# Nanobody edits against a fibronectin type-III domain of neuronal cell adhesion molecule

The nanobody covers a run of β-strands and adjoining loops on a fibronectin type-III domain of human neuronal cell adhesion molecule. The surface mixes exposed aromatic and aliphatic side chains with charged ones, and all three CDRs reach it, along with part of the framework. Nothing here is measured: structures and outcomes alike are computed.

Target: APGNVRVNVVNSTLAEVHWDPVPLKSIRGHLQGYRIYYWKTQSSSKRNRRHIEKKILTFQGSKTHGMLPGLEPFSHYTLNVRVVNGKGEGPASPDRVFNTPEG

Starting nanobody: QVQLVETGGGLVQPGGSLRLSCTASGFTFSSYAMYWVRQAPGKGLEWLSGIDGDGSFSSYARSVKGRFTISRDNAKNTLYLQMNSLQPDDTAVYFCVKFVIIESSPDPQEYWGQGTQVTVSS

Predicted structure:
Amino acid sequence: APGNVRVNVVNSTLAEVHWDPVPLKSIRGHLQGYRIYYWKTQSSSKRNRRHIEKKILTFQGSKTHGMLPGLEPFSHYTLNVRVVNGKGEGPASPDRVFNTPEG
Amino acid sequence: QVQLVETGGGLVQPGGSLRLSCTASGFTFSSYAMYWVRQAPGKGLEWLSGIDGDGSFSSYARSVKGRFTISRDNAKNTLYLQMNSLQPDDTAVYFCVKFVIIESSPDPQEYWGQGTQVTVSS
């Protein structure tokens, strides 16, 4: 799994995520990139459709950082990061929680 | 098999304190963020607090910030909620929750404990 996942909240709708690369000898198949799974974890409990939609962004190649745009202000999020290789996805990093400020 | 078991609820007087525990099994506890949620009688669910897998960052709902403290002991697979300055409106069933990403589903899978009752009454 990618190590040392860090989140820098840039503004109420944008965050930047950094991670350490998975060592090349640990990657099964060819390195294709890294994938971030993230979701809002504090939402209204009164919705007719109780729905926490996961979102996915994939960063190609050997990138070790990426931007998460389109976040909701004043919200709580969770994310993790996985390596993508020729055989699919590797194990997820530990979950990280972060907040967006008010807009 | 994921299991979450809350304990530590009970009857307490206004202004009192309780510490809730959630014992986890069936998964690598330190890899998952954990959350506390409560449901007061006749009310919807209220998300209270969340904590990172390694415990490095915690967040709180405005209604409990400053009174409640979330923590975890990854060696014991246990999540905690320290509740201070309890008031009658804190009366509720308290649940611990985790989420798991399932590739084939647009929504994360939710796992909930059975809940523990907290009653604040004079």

Numbering runs sequentially along each chain, without an antibody scheme, and residues are the nanobody's unless assigned to the target. Each mutant is built from and compared with the parent sequence, meaning the best design so far.

1. D52Q is predicted to underperform the parent sequence. In CDR2, Asp52 lies against target Arg96 and Val97, forming a salt bridge with the first and a hydrogen bond to the backbone of the second. Glutamine is longer and neutral, so it probably cannot keep this arrangement, although the mutant has no reliable pose to inspect.

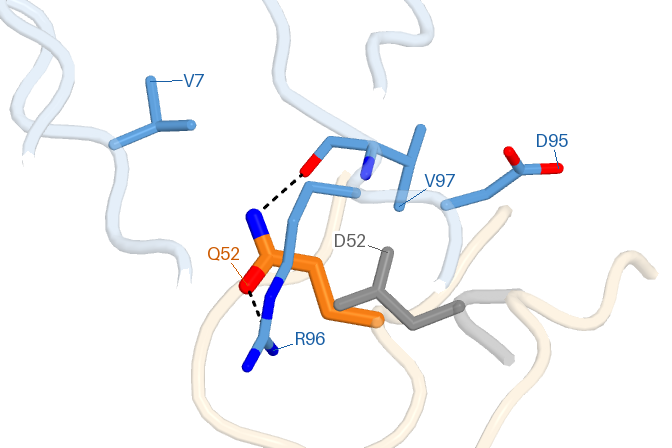
D52Q beside target Asp95, Arg96 and Val97, with the old side chain gray, the new one orange and target residues blue. Throughout, dashed lines are the polar contacts of just the one model drawn; the discussion ignores those that don't recur across predictions.

2. The Y35R+I101D mutant's predicted engagement with the target fades, and its placement is uncertain. Tyr35 in CDR1 ordinarily touches target Thr41 and hydrogen-bonds to target Thr78, while Ile101 in CDR3 rests on target Tyr37, Trp39 and Lys54. Burying a new charge could be costly at either site.

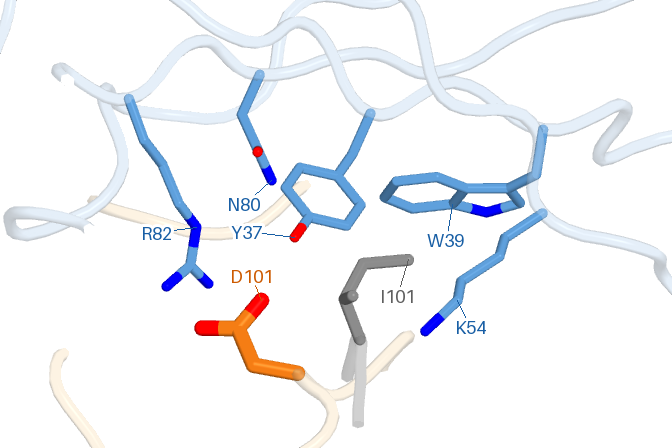
I101D, laid onto the parent's pose, near target Tyr37, Trp39 and Lys54.

3. S31G, set against the parent sequence, computes as worse. Ser31 in CDR1 makes a backbone-to-backbone hydrogen bond with target Asp95, which glycine could also make, so that contact does not explain the loss. The mutant cannot be placed confidently; perhaps glycine loosens the loop.

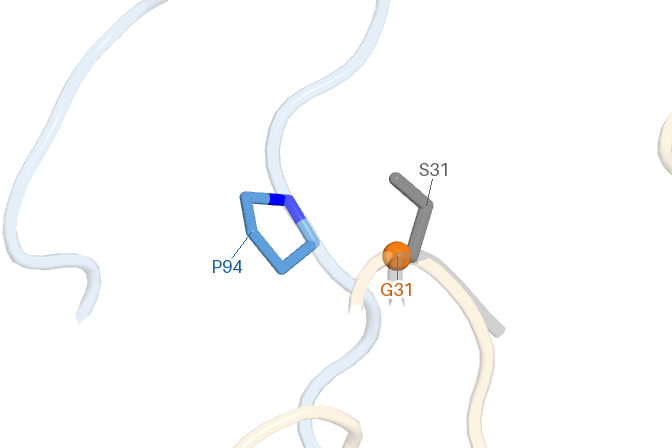
S31G near target Pro94.

4. I101V+D107Y is predicted to outperform the parent sequence, and both edits carry forward. Val101 keeps the packing on target Tyr37, Trp39 and Lys54 and adds a backbone hydrogen bond to target Arg82. Further along CDR3, Tyr107 gives up aspartate's hydrogen bond to target His51 but lies across both that residue and target Glu53, where a neutral ring may suit better than an acid. Glu103 gains a salt bridge to target Arg35 and contact with target Glu89, while Phe99 and Pro108 leave target Ile52. Neither edit can be credited alone.

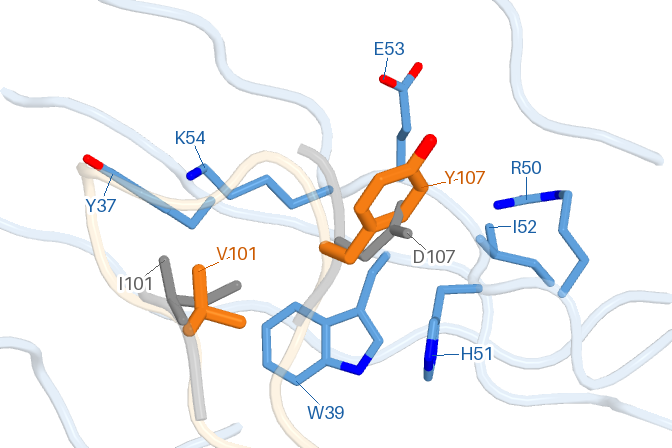
I101V+D107Y with target Tyr37, Trp39, His51, Glu53 and Lys54.

5. With G53A+I102T, modelled engagement strengthens, and the pair joins the parent sequence. Ala53 in CDR2 retains the backbone bond to target Asp95 and now nestles against target Pro94 and Asp95. Thr102 in CDR3 preserves the backbone bond to target Lys54, and Trp112 picks up target Arg49. The added methyl at 53 plausibly fills a small gap, though threonine may contribute too.

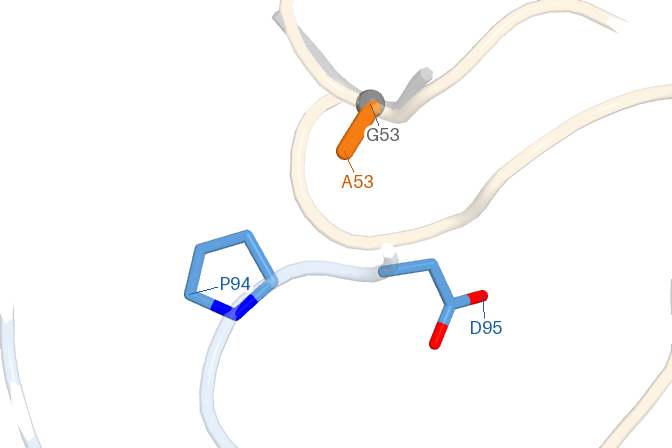
G53A beside target Pro94 and Asp95.

6. Compared with the parent sequence, S31D+Y107D is predicted to be worse. Asp31 keeps the backbone bond to target Asp95. Tyr107, however, spans target Arg50, His51 and Glu53 in this parent, whereas Asp107 only grazes target Ile52 and Glu53. Pro108 regains target Ile52 and Trp112 loses target Arg49. The missing ring is the likelier cause, but it is not tested separately.

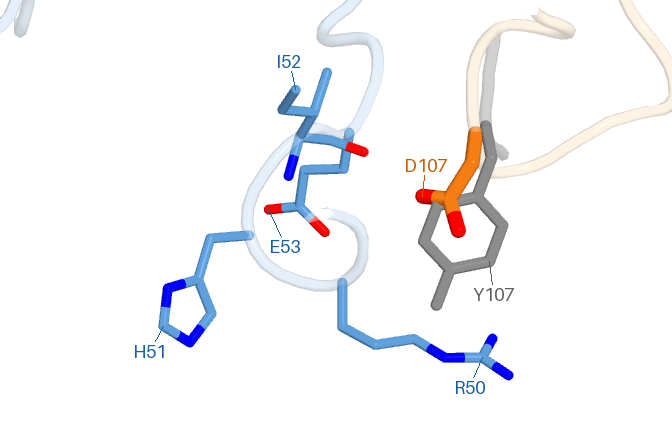
Y107D with target Arg50, His51, Ile52 and Glu53.

7. F57L is expected to underperform the parent sequence. Phe57 in CDR2 covers target Val97, Phe98 and Asn99, while leucine only brushes target Val97. Hydrophobicity alone seems insufficient without the ring's reach and flat face.

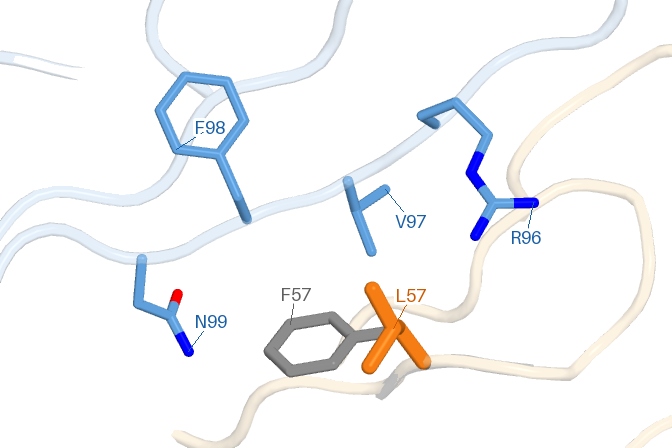
F57L near target Val97, Phe98 and Asn99.

8. Predicted engagement falls sharply for G50K+A53V, and no dependable pose emerges. Gly50 in CDR2 has no stable target contact, while Ala53 already sits against target Pro94 and Asp95. A long, charged lysine or a branched valine could crowd the interface, and the two effects cannot be separated.

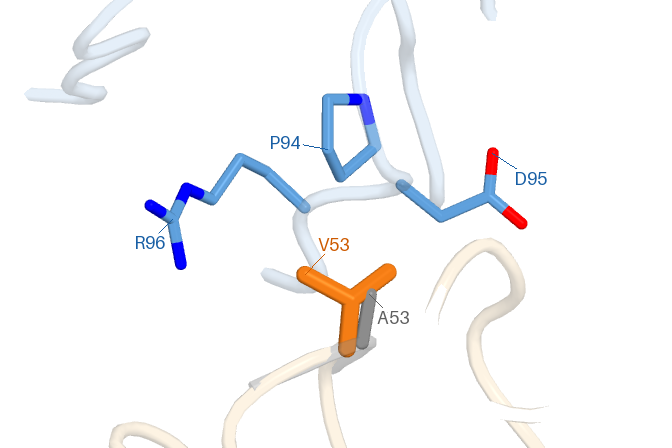
A53V, laid onto the parent's pose, with target Pro94, Asp95 and Arg96.

9. F57N+Y107E computes as far worse than the parent sequence. Asn57 gives up phenylalanine's packing and scarcely reaches target Val97. Glu107 touches and hydrogen-bonds to target His51 but lacks tyrosine's contacts with target Arg50 and Glu53. Asp52 also loses its packing on target Val97, and Glu110 and Trp112 release target Arg49. Phe99 and Pro108 recover target Ile52, apparently too little to offset removing both rings.

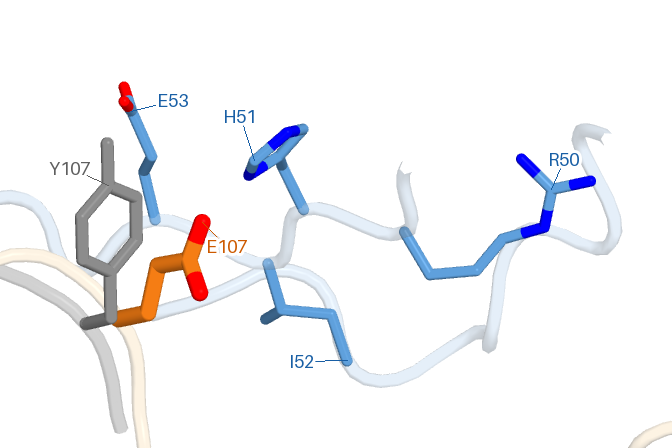
Y107E alongside target Arg50, His51, Ile52 and Glu53.

10. Y32W+Y107T is predicted to fall short of the parent sequence. Position 32 in CDR1 hardly meets target Asp95 with either ring. Thr107 trades tyrosine's broad contact for a glancing one with target Ile52 and Glu53; Pro108 gains target Ile52, and Phe99 loses target Thr41. Since threonine is neutral, the trouble at 107 may be lost surface rather than charge alone.

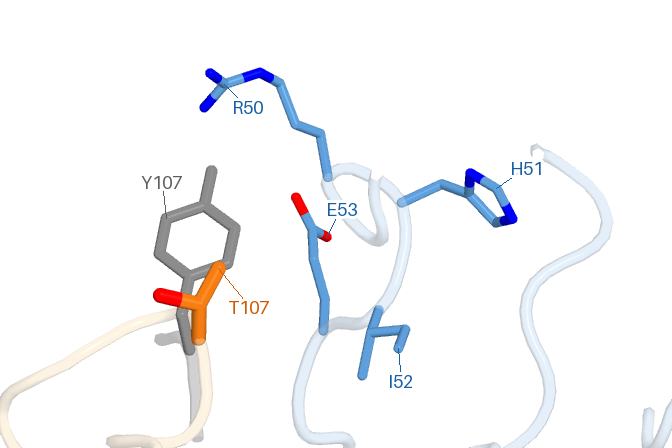
Y107T with target Arg50, His51, Ile52 and Glu53.

11. The P108V mutant's modelled engagement intensifies, and the edit is kept. Pro108 in CDR3 rests only on target Trp39. Valine also reaches target Ile52 and Lys54 and makes a backbone-to-backbone hydrogen bond with that isoleucine. Proline has no amide hydrogen to donate, so valine probably helps through both backbone and side chain. Phe99 regains target Ile52, while Phe57 loses target Asn99 and Tyr107 loses target Arg50.

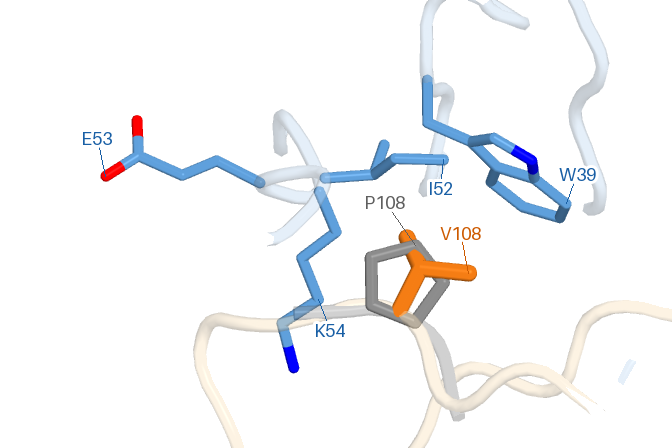
P108V among target Trp39, Ile52, Glu53 and Lys54.

12. Against the new parent sequence, S59G+Y107D is computed to be worse. Ser59 in CDR2 hydrogen-bonds to target His76 and contacts target Asn99; glycine loses the bond and most of that contact. Asp107 holds target His51 but no longer target Glu53. Either loss could matter, even though Phe57 recovers target Asn99.

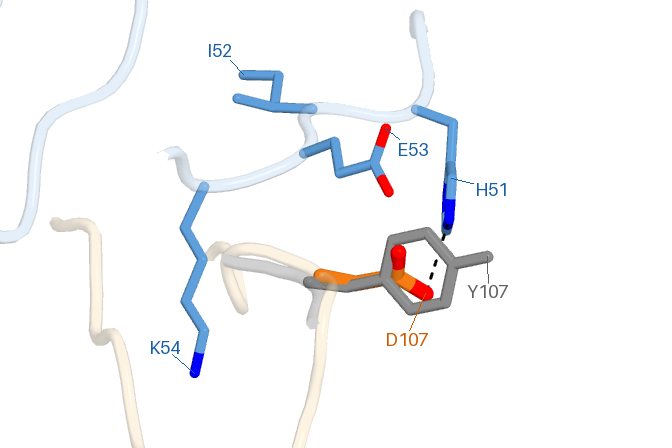
Y107D near target His51, Ile52, Glu53 and Lys54.

13. F57L, now alongside Val108, is again predicted to underperform the parent sequence. The ring's packing on target Val97 and Phe98 shrinks to a marginal touch on the former, reinforcing the case for an aromatic side chain here.

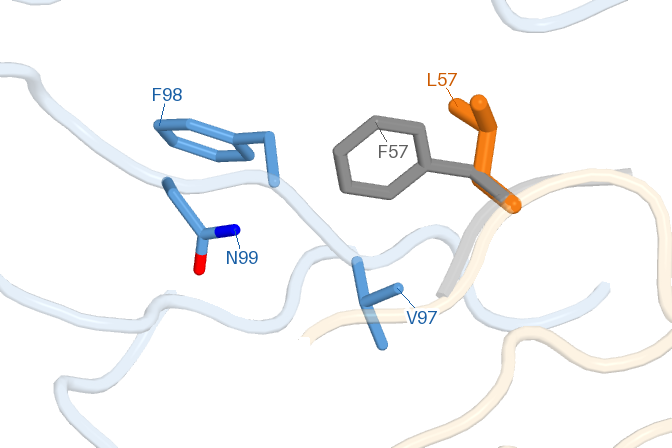
F57L beside target Val97, Phe98 and Asn99.

14. With A33W, predicted engagement drops steeply. Ala33 in CDR1 sits against target Asp95 and hydrogen-bonds to it through the backbone. Tryptophan is probably too large for so close an approach, though without a trustworthy pose the clash remains an inference.

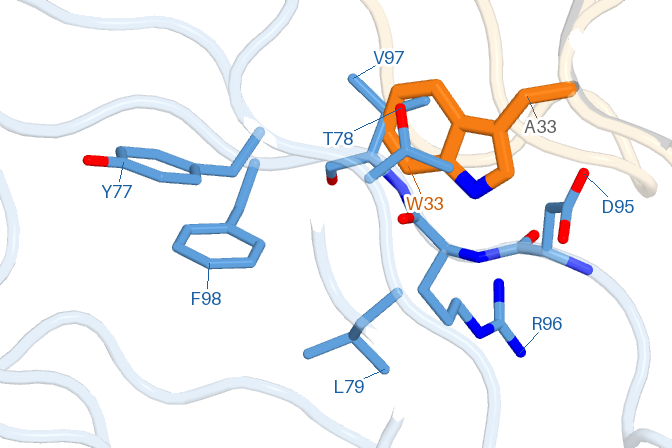
A33W, laid onto the parent's pose, among target Thr78, Asp95, Arg96 and Val97.

15. Y35A comes out worse than the parent sequence in the prediction. Alanine makes no lasting target contact, giving up the packing on target Thr41 and the hydrogen bond to target Thr78. Glu103 gains a backbone bond to target Lys54, which apparently cannot replace tyrosine's ring and hydroxyl.

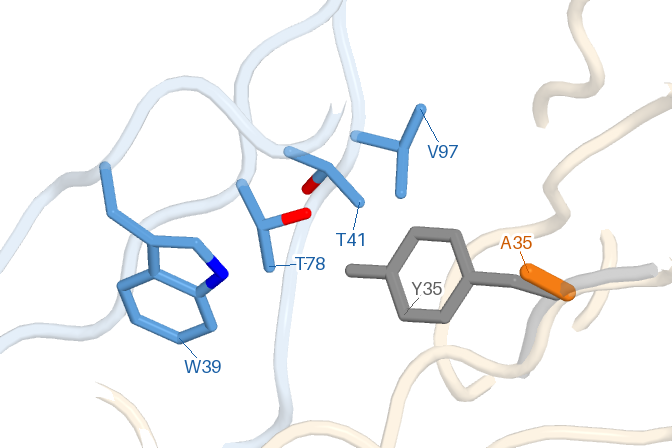
Y35A with target Trp39, Thr41 and Thr78.

16. E103P is predicted to roughly match the parent sequence and is not retained. Glu103 in CDR3 touches target Glu89, bringing like charges together. Proline removes that pairing, contacts target Tyr37, Arg82 and Glu89, and makes a backbone bond to target Lys54, while Phe57 regains target Asn99. These contacts do not explain the absence of a gain.

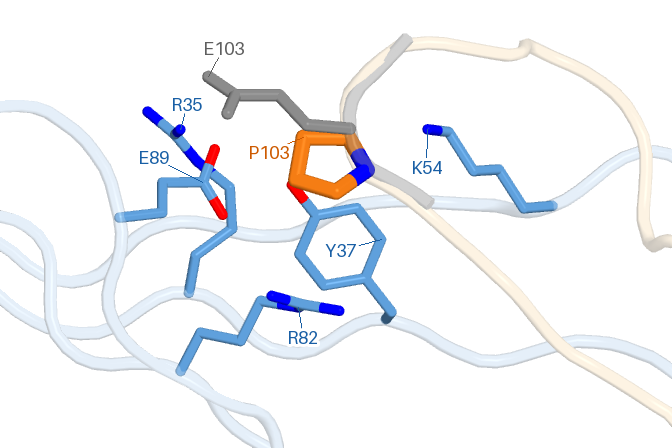
E103P among target Tyr37, Lys54, Arg82 and Glu89.

17. The G50S mutant's modelled engagement stays about level, so glycine remains. Serine firms up a faint contact with target Val97, Trp47 adds a backbone bond to target Ser43, and Phe57 reaches target Asn99. There seems to be room for a small side chain, with little reward for filling it.

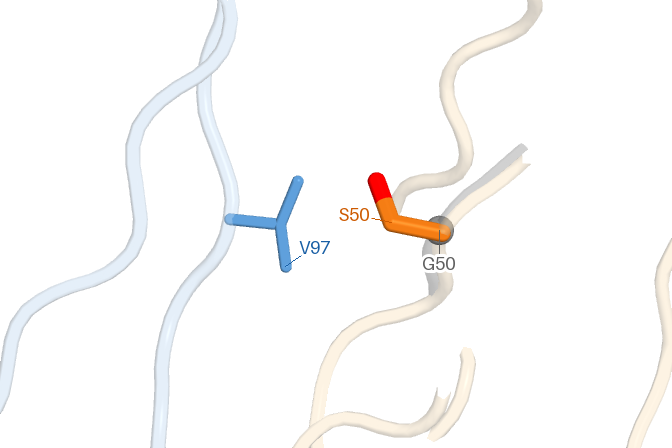
G50S beside target Val97.

18. I51L+A53G, relative to the parent sequence, computes as worse. Position 51 in CDR2 only skims target Val97 either way. Gly53 loses the packing on target Pro94 and Asp95 and the backbone bond, although Phe57 gains target Asn99. This fits a useful methyl at 53, but an effect of Leu51 cannot be excluded.

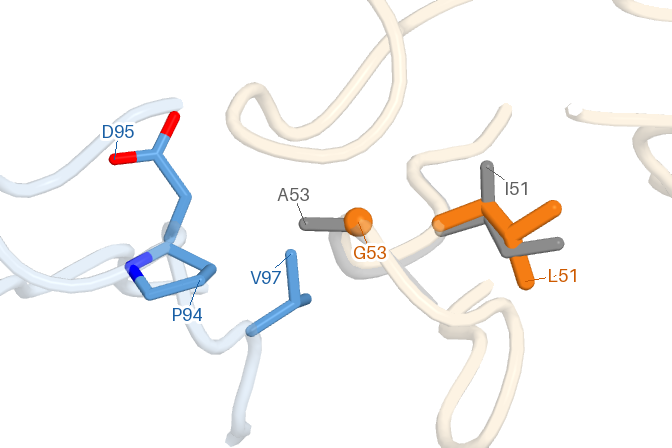
I51L+A53G with target Pro94, Asp95 and Val97.

The best design is mutant 11, carrying G53A+I101V+I102T+D107Y+P108V. It is predicted to be far better than the starting nanobody, and its interface is modelled with confidence.

Final nanobody: QVQLVETGGGLVQPGGSLRLSCTASGFTFSSYAMYWVRQAPGKGLEWLSGIDADGSFSSYARSVKGRFTISRDNAKNTLYLQMNSLQPDDTAVYFCVKFVVTESSPYVQEYWGQGTQVTVSS

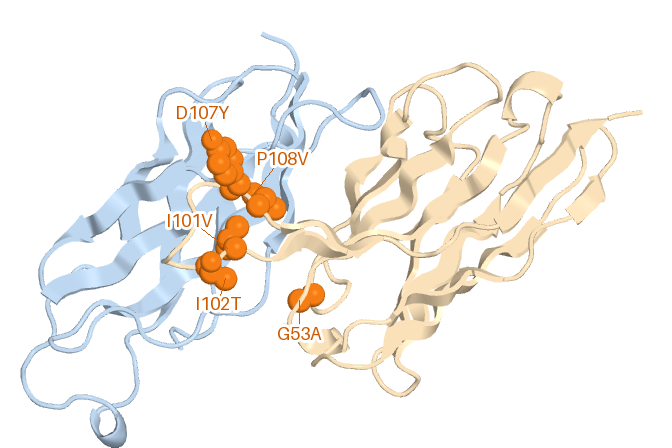
The final complex, with the target pale blue, the nanobody pale orange and side chains that differ from the start as orange spheres.

Along target Pro94 to Phe98, the predictions favor close backbone contact from Ser31, Ala33 and Ala53, an acidic Asp52 facing target Arg96, and an aromatic Phe57. They also favor Tyr35 reaching target Thr41 and Thr78. Ser59 bonds to target His76, and Asp54 and Arg62 form salt bridges with target Arg96 and Glu102 respectively, though none of these is tested alone.

In CDR3, the preferred design sets hydrophobic Phe99, Val101 and Val108 around target Trp39, pairs the backbone at 108 with target Ile52, and lays Tyr107 over target His51 and Glu53. Only P108V is an isolated gain; support for Ala53 and Tyr107 comes from paired edits. Serine at 50 and proline at 103 appear tolerated. The predictions argue against bulk at 33, glycine at 31, glutamine at 52 and removing the rings at 35 or 57, and more tentatively against larger side chains at 53, charges at 50 or 101, and losing the ring at 107.